Target, a crAss001_48 related protein from Fibrobacter: MEETKVNNELRAPTDIQVVAKVRSNTMVVCELAYERDTTSQMLTKLKKAIEADPKAVSAHHKDLWRKQAKAMQEYVDVLGERIKDLIDNG

Starting binder, a 126-residue nanobody (VHH): QVQLVESGGGLVQAGDSLRLSCAASGRTDLLTAMAWFRQAPGKEREFVAAIRLNNGDTYYADSVRGRFTISKDNAKNTVNLRMNSLKSEDTAIYYCAAGVIVYEDFLYRPNMYPYWGQGTQVTVSS

The two are predicted to dock like this:
């Protein structure tokens, strides 16, 4: 599933220097999709906890849950955008 | 870029059957799932059925299970929805969607699909 992509911006290494490791679009899309779905599953659980609004959890910590959920949603959205970009333009 | 084109919609009577088709073209080799959604006037888009392209596993909304069948055509990048025993509540615009989805639980979520067709109208008169 890995497609090697050579980045040719460095002209110096024609010898044994470290060849830039290039990942295939297929491998990257698969990895992004796993990360997005895993994060989405965790986000679903966090949203359920926020909705339950348990009295045993401090108001400050519930506020942190909301901040975490916002950050996770933004992350999930960006991962989806990266997947689409790689399919469309990669 | 991926294009999805639906066909096969129309006006039918309750109890009739229809077959919808969705042809996928363009950079389709990375897609892992295709699905049908529908939207009735004034309602949100609703999951109908999905199929995993690699193994053919199928998934259905409870409201259509046993009446609708999703399938893929191995020779083409085409996914079909056979709709039997149609009811007036099946009236909607039917949309084909495609994406890369790993977890089964997310196959039913419209926001997981980046590619959508234009929709095809299905109207079931009683």
């Amino acid at each position: 599933m890995e497609e090697t992509k050579v980045n040719n911006e460095l002209r110096a290494p024609t010898d044994i220097q470290v060849v830039a490791k290039v990942r295939s679009n297929t491998m990257v899309v698969c990895e992004l999709a796993y990360e997005r779905d895993t994060t989405s599953q965790m986000l679903t659980k966090l949203k359920k906890a926020i909705e339950a609004d348990p009295k045993a959890v401090s108001a400050h910590h519930k506020d942190l849950w909301r901040k975490q959920a916002k950050a996770m949603q933004e992350y999930v959205d960006v991962l989806g955008e990266r997947i689409k970009d790689l399919i469309d333009n990669g | 870029q991926v294009q999805l084109v639906e066909s096969g919609g129309g006006l039918v009577q309750a109890g009739d059957s229809l077959r919808l088709s969705c042809a996928a073209s363009g950079r389709t080799d990375l897609l892992t799932a295709m699905a049908w959604f529908r939207q009735a006037p004034g309602k949100e888009r609703e999951f109908v059925a999905a199929i995993r392209l690699n193994n053919g596993d199928t998934y259905y909304a409870d409201s259509v299970r046993g009446r609708f069948t999703i399938s893929k055509d191995n020779a083409k990048n085409t996914v079909n929805l056979r709709m039997n025993s149609l009811k007036s509540e099946d009236t909607a615009i039917y949309y084909c969607a495609a994406g890369v989805i790993v977890y089964e639980d997310f196959l039913y979520r419209p926001n997981m699909y980046p590619y959508w067709g234009q929709g095809t109208q299905v109207t079931v008169s009683s």

The site lay on two helical stretches of the target, roughly T26 to T44 and Q73 to N89. The nanobody met it mainly through CDR3: V100 sat against target V29 and I83, V102, Y103 and F106 gathered around target D37, and P114 and Y115 lay by target K84. Numbering is sequential along each chain, with no antibody scheme applied. All complexes were computer models, and every outcome was a prediction drawn from them rather than a measurement.

Step 1 put L30W in CDR1 and I101Y in CDR3, and predicted affinity fell sharply from that of the starting design. L30 had rested against target T26 and I87, while I101 only grazed target R36 and D37. The variant could not be placed reliably on the target, so crowding by the two aromatic rings remained a guess.

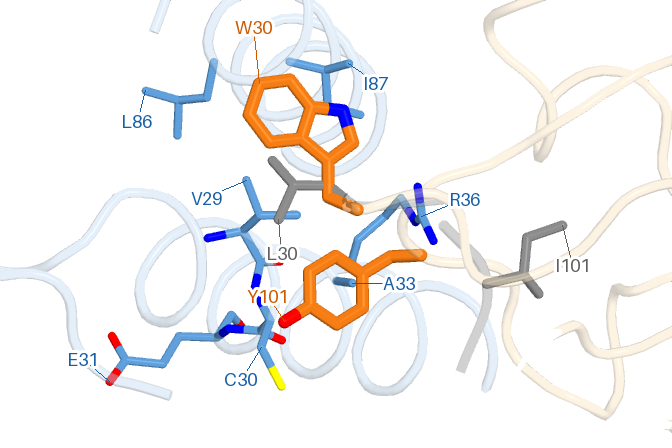
L30W and I101Y laid onto the earlier pose near target V29, R36 and I87, with old side chains gray, new ones orange and target residues blue. Here and below, any dashes link polar atoms that lie close in one sampled model; the description keeps to bonds found in a majority of the models.

Step 2 tried F106S, P114Y and Y115E, which scored far below the starting design, still the current lead. F106 had covered target D37, S40 and Q41, P114 had touched target K84, and Y115 had lain across target K84, I87 and D88. No dependable complex emerged. Losing the rings at 106 and 115, or bringing an acid near target D88, could each have contributed.

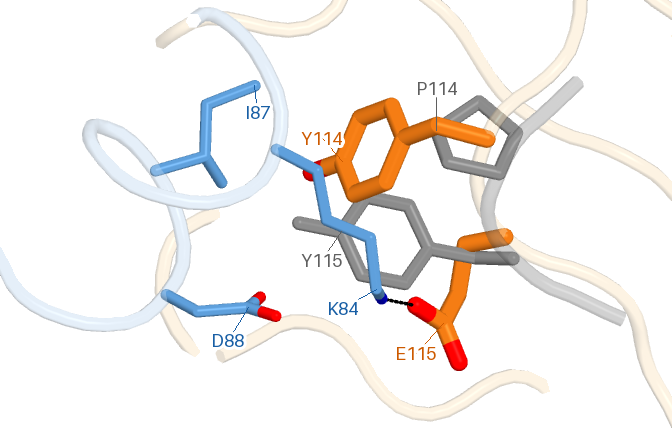
Y115E and P114Y beside target K84, I87 and D88.

In step 3, V102L with F106Q was predicted to bind better and became the current lead. L102 kept the valine's contacts with target A33 and Y34 and its backbone hydrogen bond to target D37. Q106 still touched D37, gave up target Q41 and added a hydrogen bond to target S40. Binder D105 now bonded to Q41, and binder R27 to the backbone of target I87. An amide may have suited this polar patch better than a phenyl ring, though neither swap was tested alone.

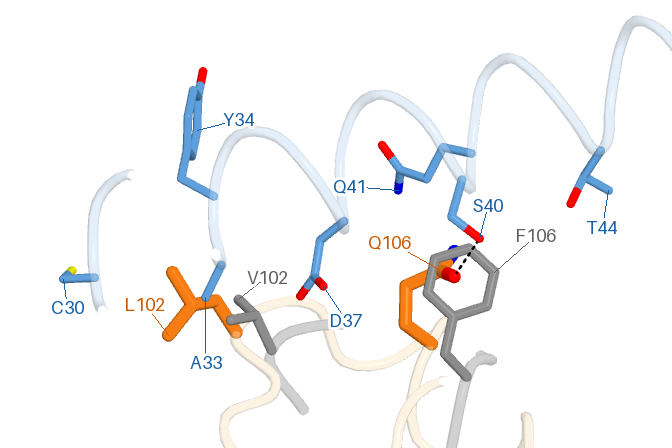
V102L and F106Q with target A33, Y34, D37, S40 and Q41.

Step 4 combined D29F with the reversal Q106F, and the pair was predicted to weaken binding. F29 only brushed target T26, where the aspartate had made no lasting contact. F106 lost the hydrogen bond to target S40 and returned to target Q41, while binder D105 let go of that residue. This fitted a preference for glutamine at 106, although D29F may have shared the cost.

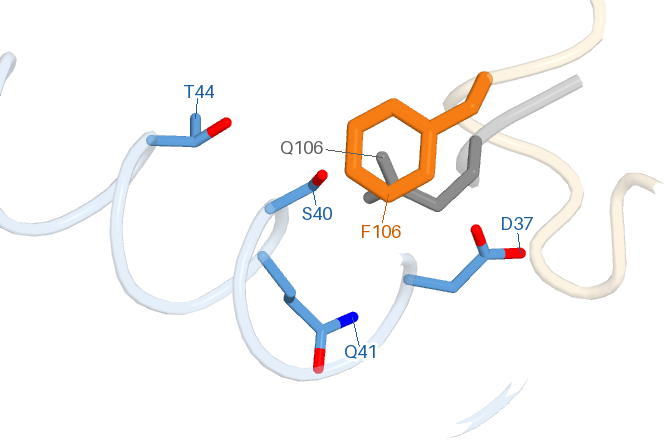
Q106F against target D37, S40, Q41 and T44.

Step 5 made the single swap Y103L, and predicted affinity rose. Leucine kept the backbone hydrogen bond to target D37 and the packing against target D37, T38 and Q41. It lost the tyrosine's contact with target Y34 and hydrogen bond to T38, both evidently dispensable, while binder R27 gained a bond to the backbone of target D88. Perhaps the smaller side chain let the nanobody settle more comfortably. L103 was carried forward.

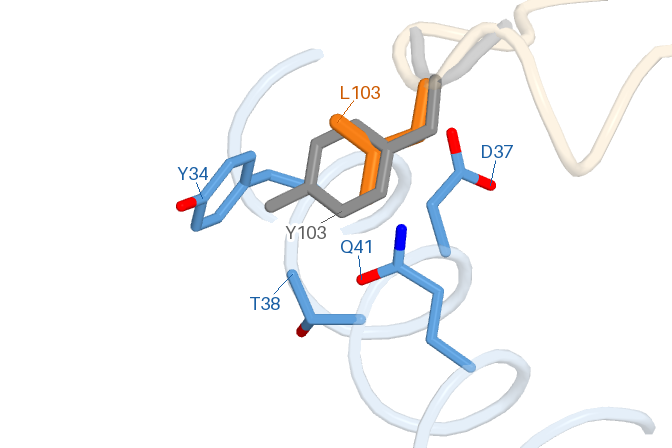
Y103L among target Y34, D37, T38 and Q41.

Step 6, R27K with R109N, scored about level with the current lead and was not kept. R27 had hydrogen-bonded to the backbone of target I87 and D88; lysine held the D88 bond and leaned against I87. N109 lost the arginine's bond to target T44 and only skimmed target S40, which binder M112 now touched. Another long, basic side chain seemed able to do much of the work at 27.

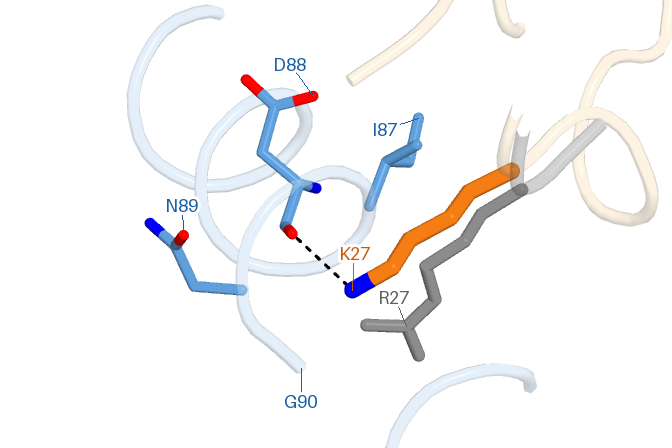
R27K near target I87, D88, N89 and G90.

Step 7 brought in L30D, L103Y and Y115R, together predicted to be severely damaging. The model gave no trustworthy placement, leaving only the old contacts to go on. The swaps put a charge where L30 had touched target T26, undid step 5, and removed the ring that had lain on target K84, I87 and D88. Their shares of the loss could not be separated.

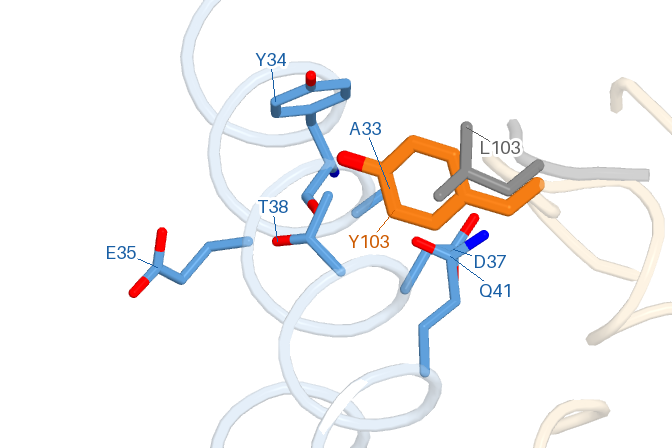
L103Y laid onto the earlier pose, with target Y34, D37, T38 and Q41.

Step 8 tested R109S alone, which was predicted to be tolerated, with no clear gain. The short serine lost the hydrogen bond to target T44 and found no other partner. That bond apparently contributed little, as is common where water can satisfy the same polar groups. The current lead kept R109.

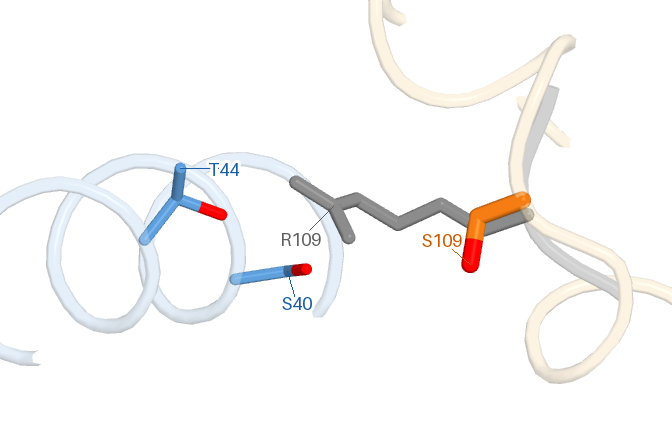
R109S with target S40 and T44.

In step 9, N111R left predicted affinity essentially unchanged and was not adopted. The asparagine had hardly reached target Q73, V76 and D77, whereas arginine lay against Q73 and formed a salt bridge with D77. The cost of stripping water from the charges and ordering a flexible side chain may have cancelled the benefit.

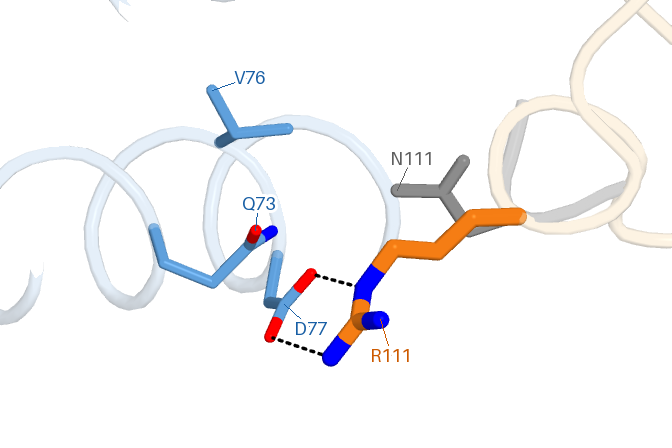
N111R facing target Q73, V76 and D77.

Step 10 took R109N by itself, and it scored neither clearly above nor below the current lead, which stayed in place. The bond to target T44 again gave way to a faint touch on target S40. Binder N111 gained a hydrogen bond to target D77, and binder M112 packed against S40. Like the serine result, this suggested that position 109 did not need arginine.

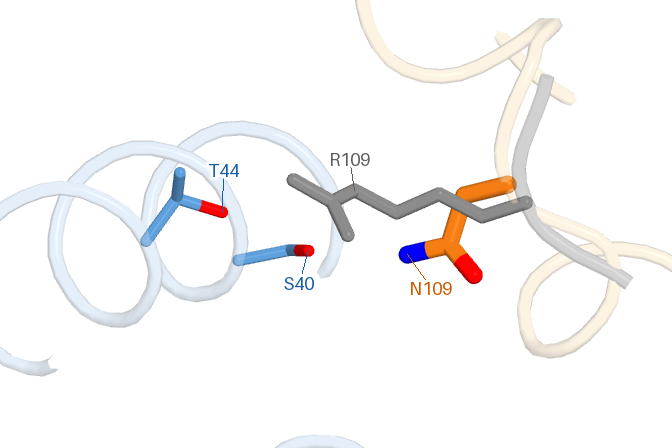
R109N beside target S40 and T44.

Step 11 grouped R27S, V100Y and R109N, and the variant was predicted to bind far worse. Its position on the target was too uncertain to read contacts from. Since R109N alone had been neutral, suspicion fell on the other swaps. Serine was probably too short to reach the backbone of target I87 and D88, and tyrosine may have overfilled the valine's space between target V29 and I83.

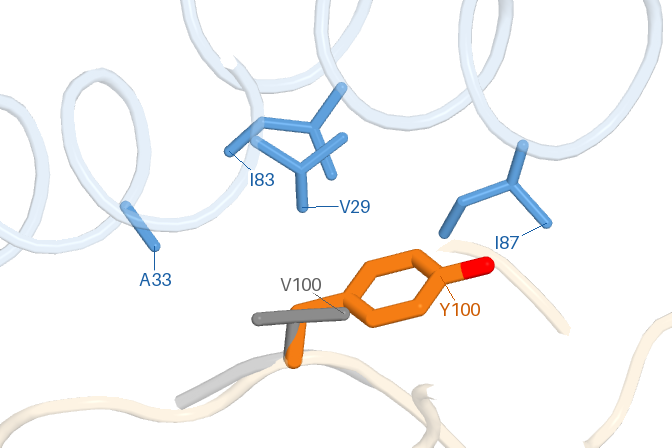
V100Y laid onto the earlier pose, among target V29, A33, I83 and I87.

With I101Y, P114R and Y115I in step 12, predicted affinity dropped steeply, and no reliable complex was obtained. Arginine replaced a proline that had touched target K84, possibly bringing like charges together, and isoleucine could not supply the tyrosine's hydrogen bond to target D88. I101Y, at a position with only slight contact, had also featured in step 1 but was never isolated.

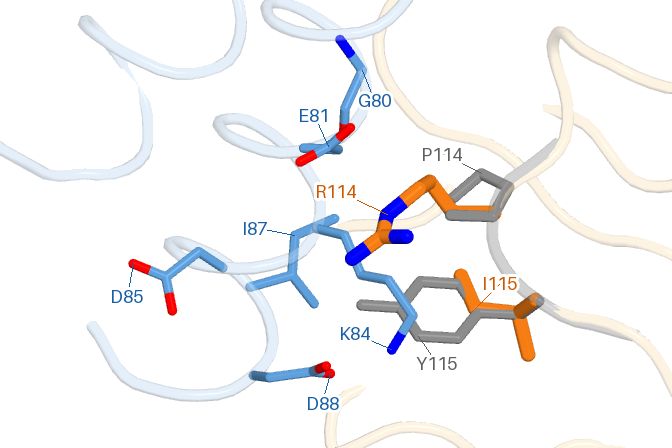
P114R and Y115I laid onto the earlier pose, by target G80, K84, I87 and D88.

Step 13 introduced V100L, I101L and M112H, a set predicted to weaken binding greatly. L100 kept target V29 and the backbone bond to target R36 but lost target I83, and L101 stayed as marginal as the isoleucine. H112 touched R36, as methionine had, and added a hydrogen bond to target D37. Binder R109 gained a bond to target S40, while binder R27 lost its bond to target D88. The new polar contacts seemingly could not offset a poorer fit, perhaps at position 100.

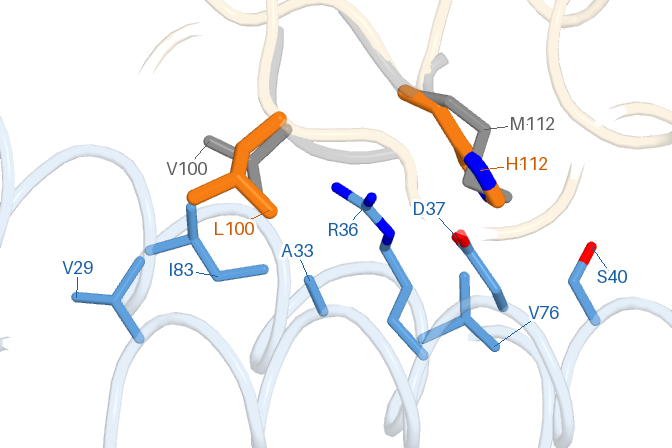
V100L and M112H with target V29, R36, D37 and I83.

Step 14 joined E104S, N111R and P114L, which were predicted to be advantageous and entered the current lead together. Position 104 made no stable contact before or after, and R111 again met target Q73 and paired with target D77. L114 exchanged the proline's contact with target K84 for target G80 and I83. Binder R27 added packing on target I87, and binder M112 on target D37 and S40. Glycine leaves a hollow on a helix that leucine can fill, and N111R alone had been neutral, so P114L was a plausible but unproven source of the gain.

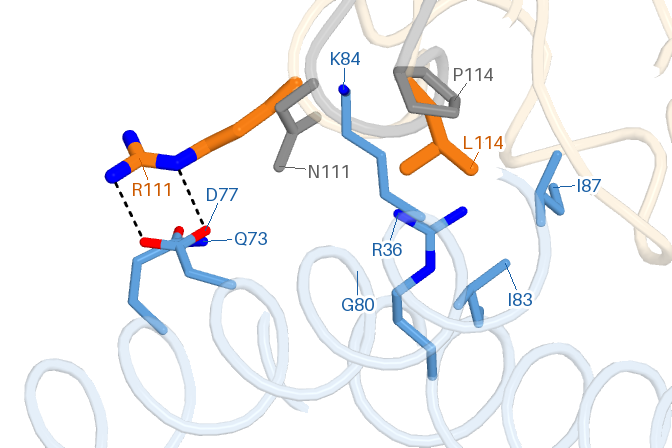
P114L and N111R along target Q73, D77, G80, I83 and K84.

Step 15, Y115D alone, scored below the current lead. Tyrosine had spread over target K84, I87 and D88 and hydrogen-bonded to D88. Aspartate made a salt bridge with K84, but gave up that packing and bond and sat close to the negative charge of D88. The ion pair appeared a poor exchange for the ring.

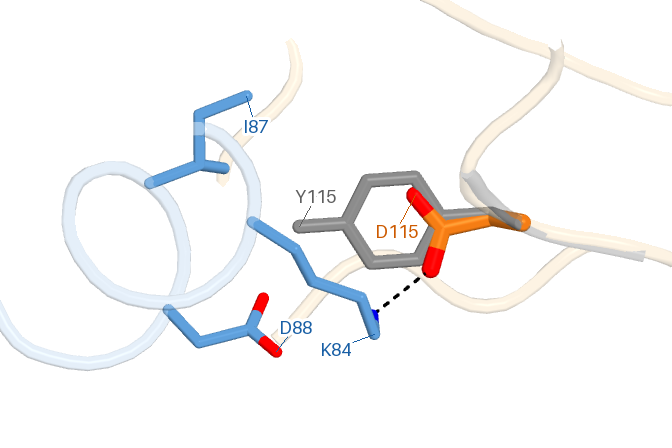
Y115D next to target K84, I87 and D88.

Step 16 applied M112S, L114P and Y115I, and predicted affinity fell a long way. S112 kept a backbone bond to target R36 but lost the methionine's packing on target R36, D37 and S40. P114 left target G80 and I83 for K84, and I115 held only target I87. Binder R27 lost its hold on I87, and binder R111 came near the like charge of target K47. Thinner packing across CDR3 was the likely cause, and new contacts from binder Q1 and V2 did not make up for it.

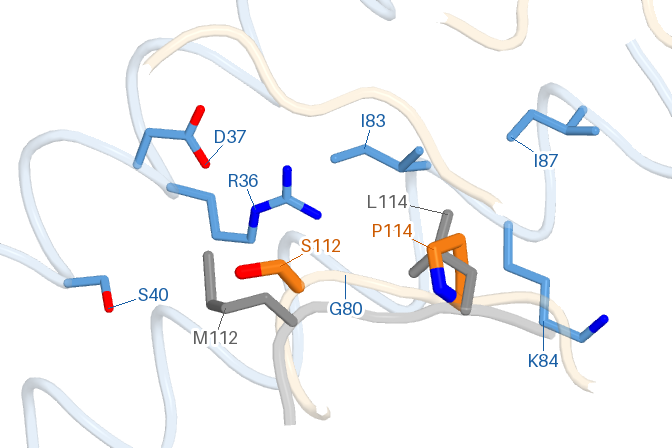
L114P and M112S with target R36, D37, S40, G80, I83 and K84.

Step 17 placed L31E in CDR1, and the variant was predicted to bind worse. Both side chains only grazed target I87, so direct contacts explained little. Binder R27 lost its packing on I87, while binder R109 gained some on target T44. A charge here may have disturbed the loop beside a hydrophobic part of the site.

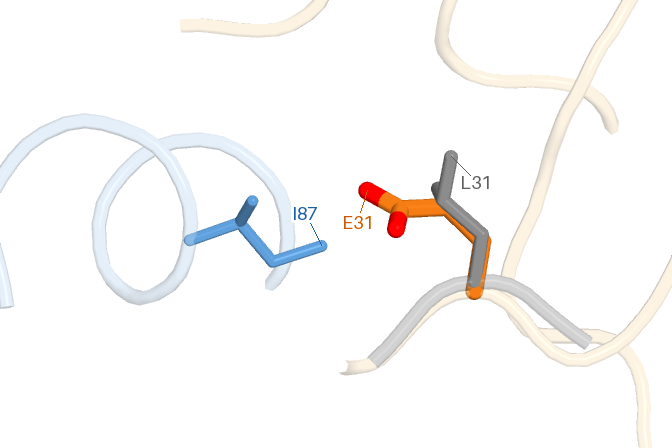
L31E near target I87.

The best design came from step 14. It carried V102L, Y103L, E104S, F106Q, N111R and P114L, had a confidently modeled interface, and was predicted to bind far better than the start.

Final sequence: QVQLVESGGGLVQAGDSLRLSCAASGRTDLLTAMAWFRQAPGKEREFVAAIRLNNGDTYYADSVRGRFTISKDNAKNTVNLRMNSLKSEDTAIYYCAAGVILLSDQLYRPRMYLYWGQGTQVTVSS

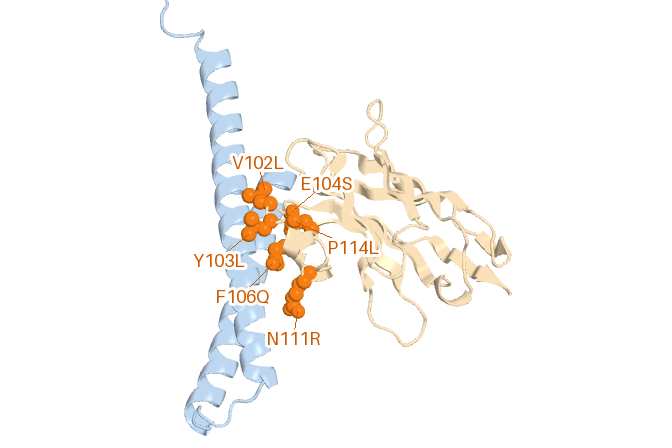
The whole final complex, with the target pale blue, the binder pale orange and side chains that differ from the start as orange spheres.

For this target, the predictions favored aliphatic CDR3 side chains spanning both helical stretches: V100 against target V29, A33 and I83, L102 on target A33 and Y34, L103 on target D37, T38 and Q41, M112 over target R36, D37 and S40, and L114 at target G80 and I83. Backbone hydrogen bonds to target R36 and D37 anchored the loop. Around this core, they favored polar Q106 and D105 facing target S40 and Q41, the aromatic Y115 across target K84, I87 and D88, and a long basic residue at binder 27, with L30 and L31 retained. Single swaps directly supported leucine over tyrosine at 103, tyrosine over aspartate at 115 and leucine over glutamate at 31, and showed latitude at 109 and 111; the other preferences were inferred from contacts and grouped swaps.

The predictions disfavored acids at binder 31 and 115 and, less certainly, extra bulk at 100 or 101, replacing L30, and a short side chain at 112. An added hydrogen bond or salt bridge was not enough to raise predicted affinity, least of all when packing was lost with it.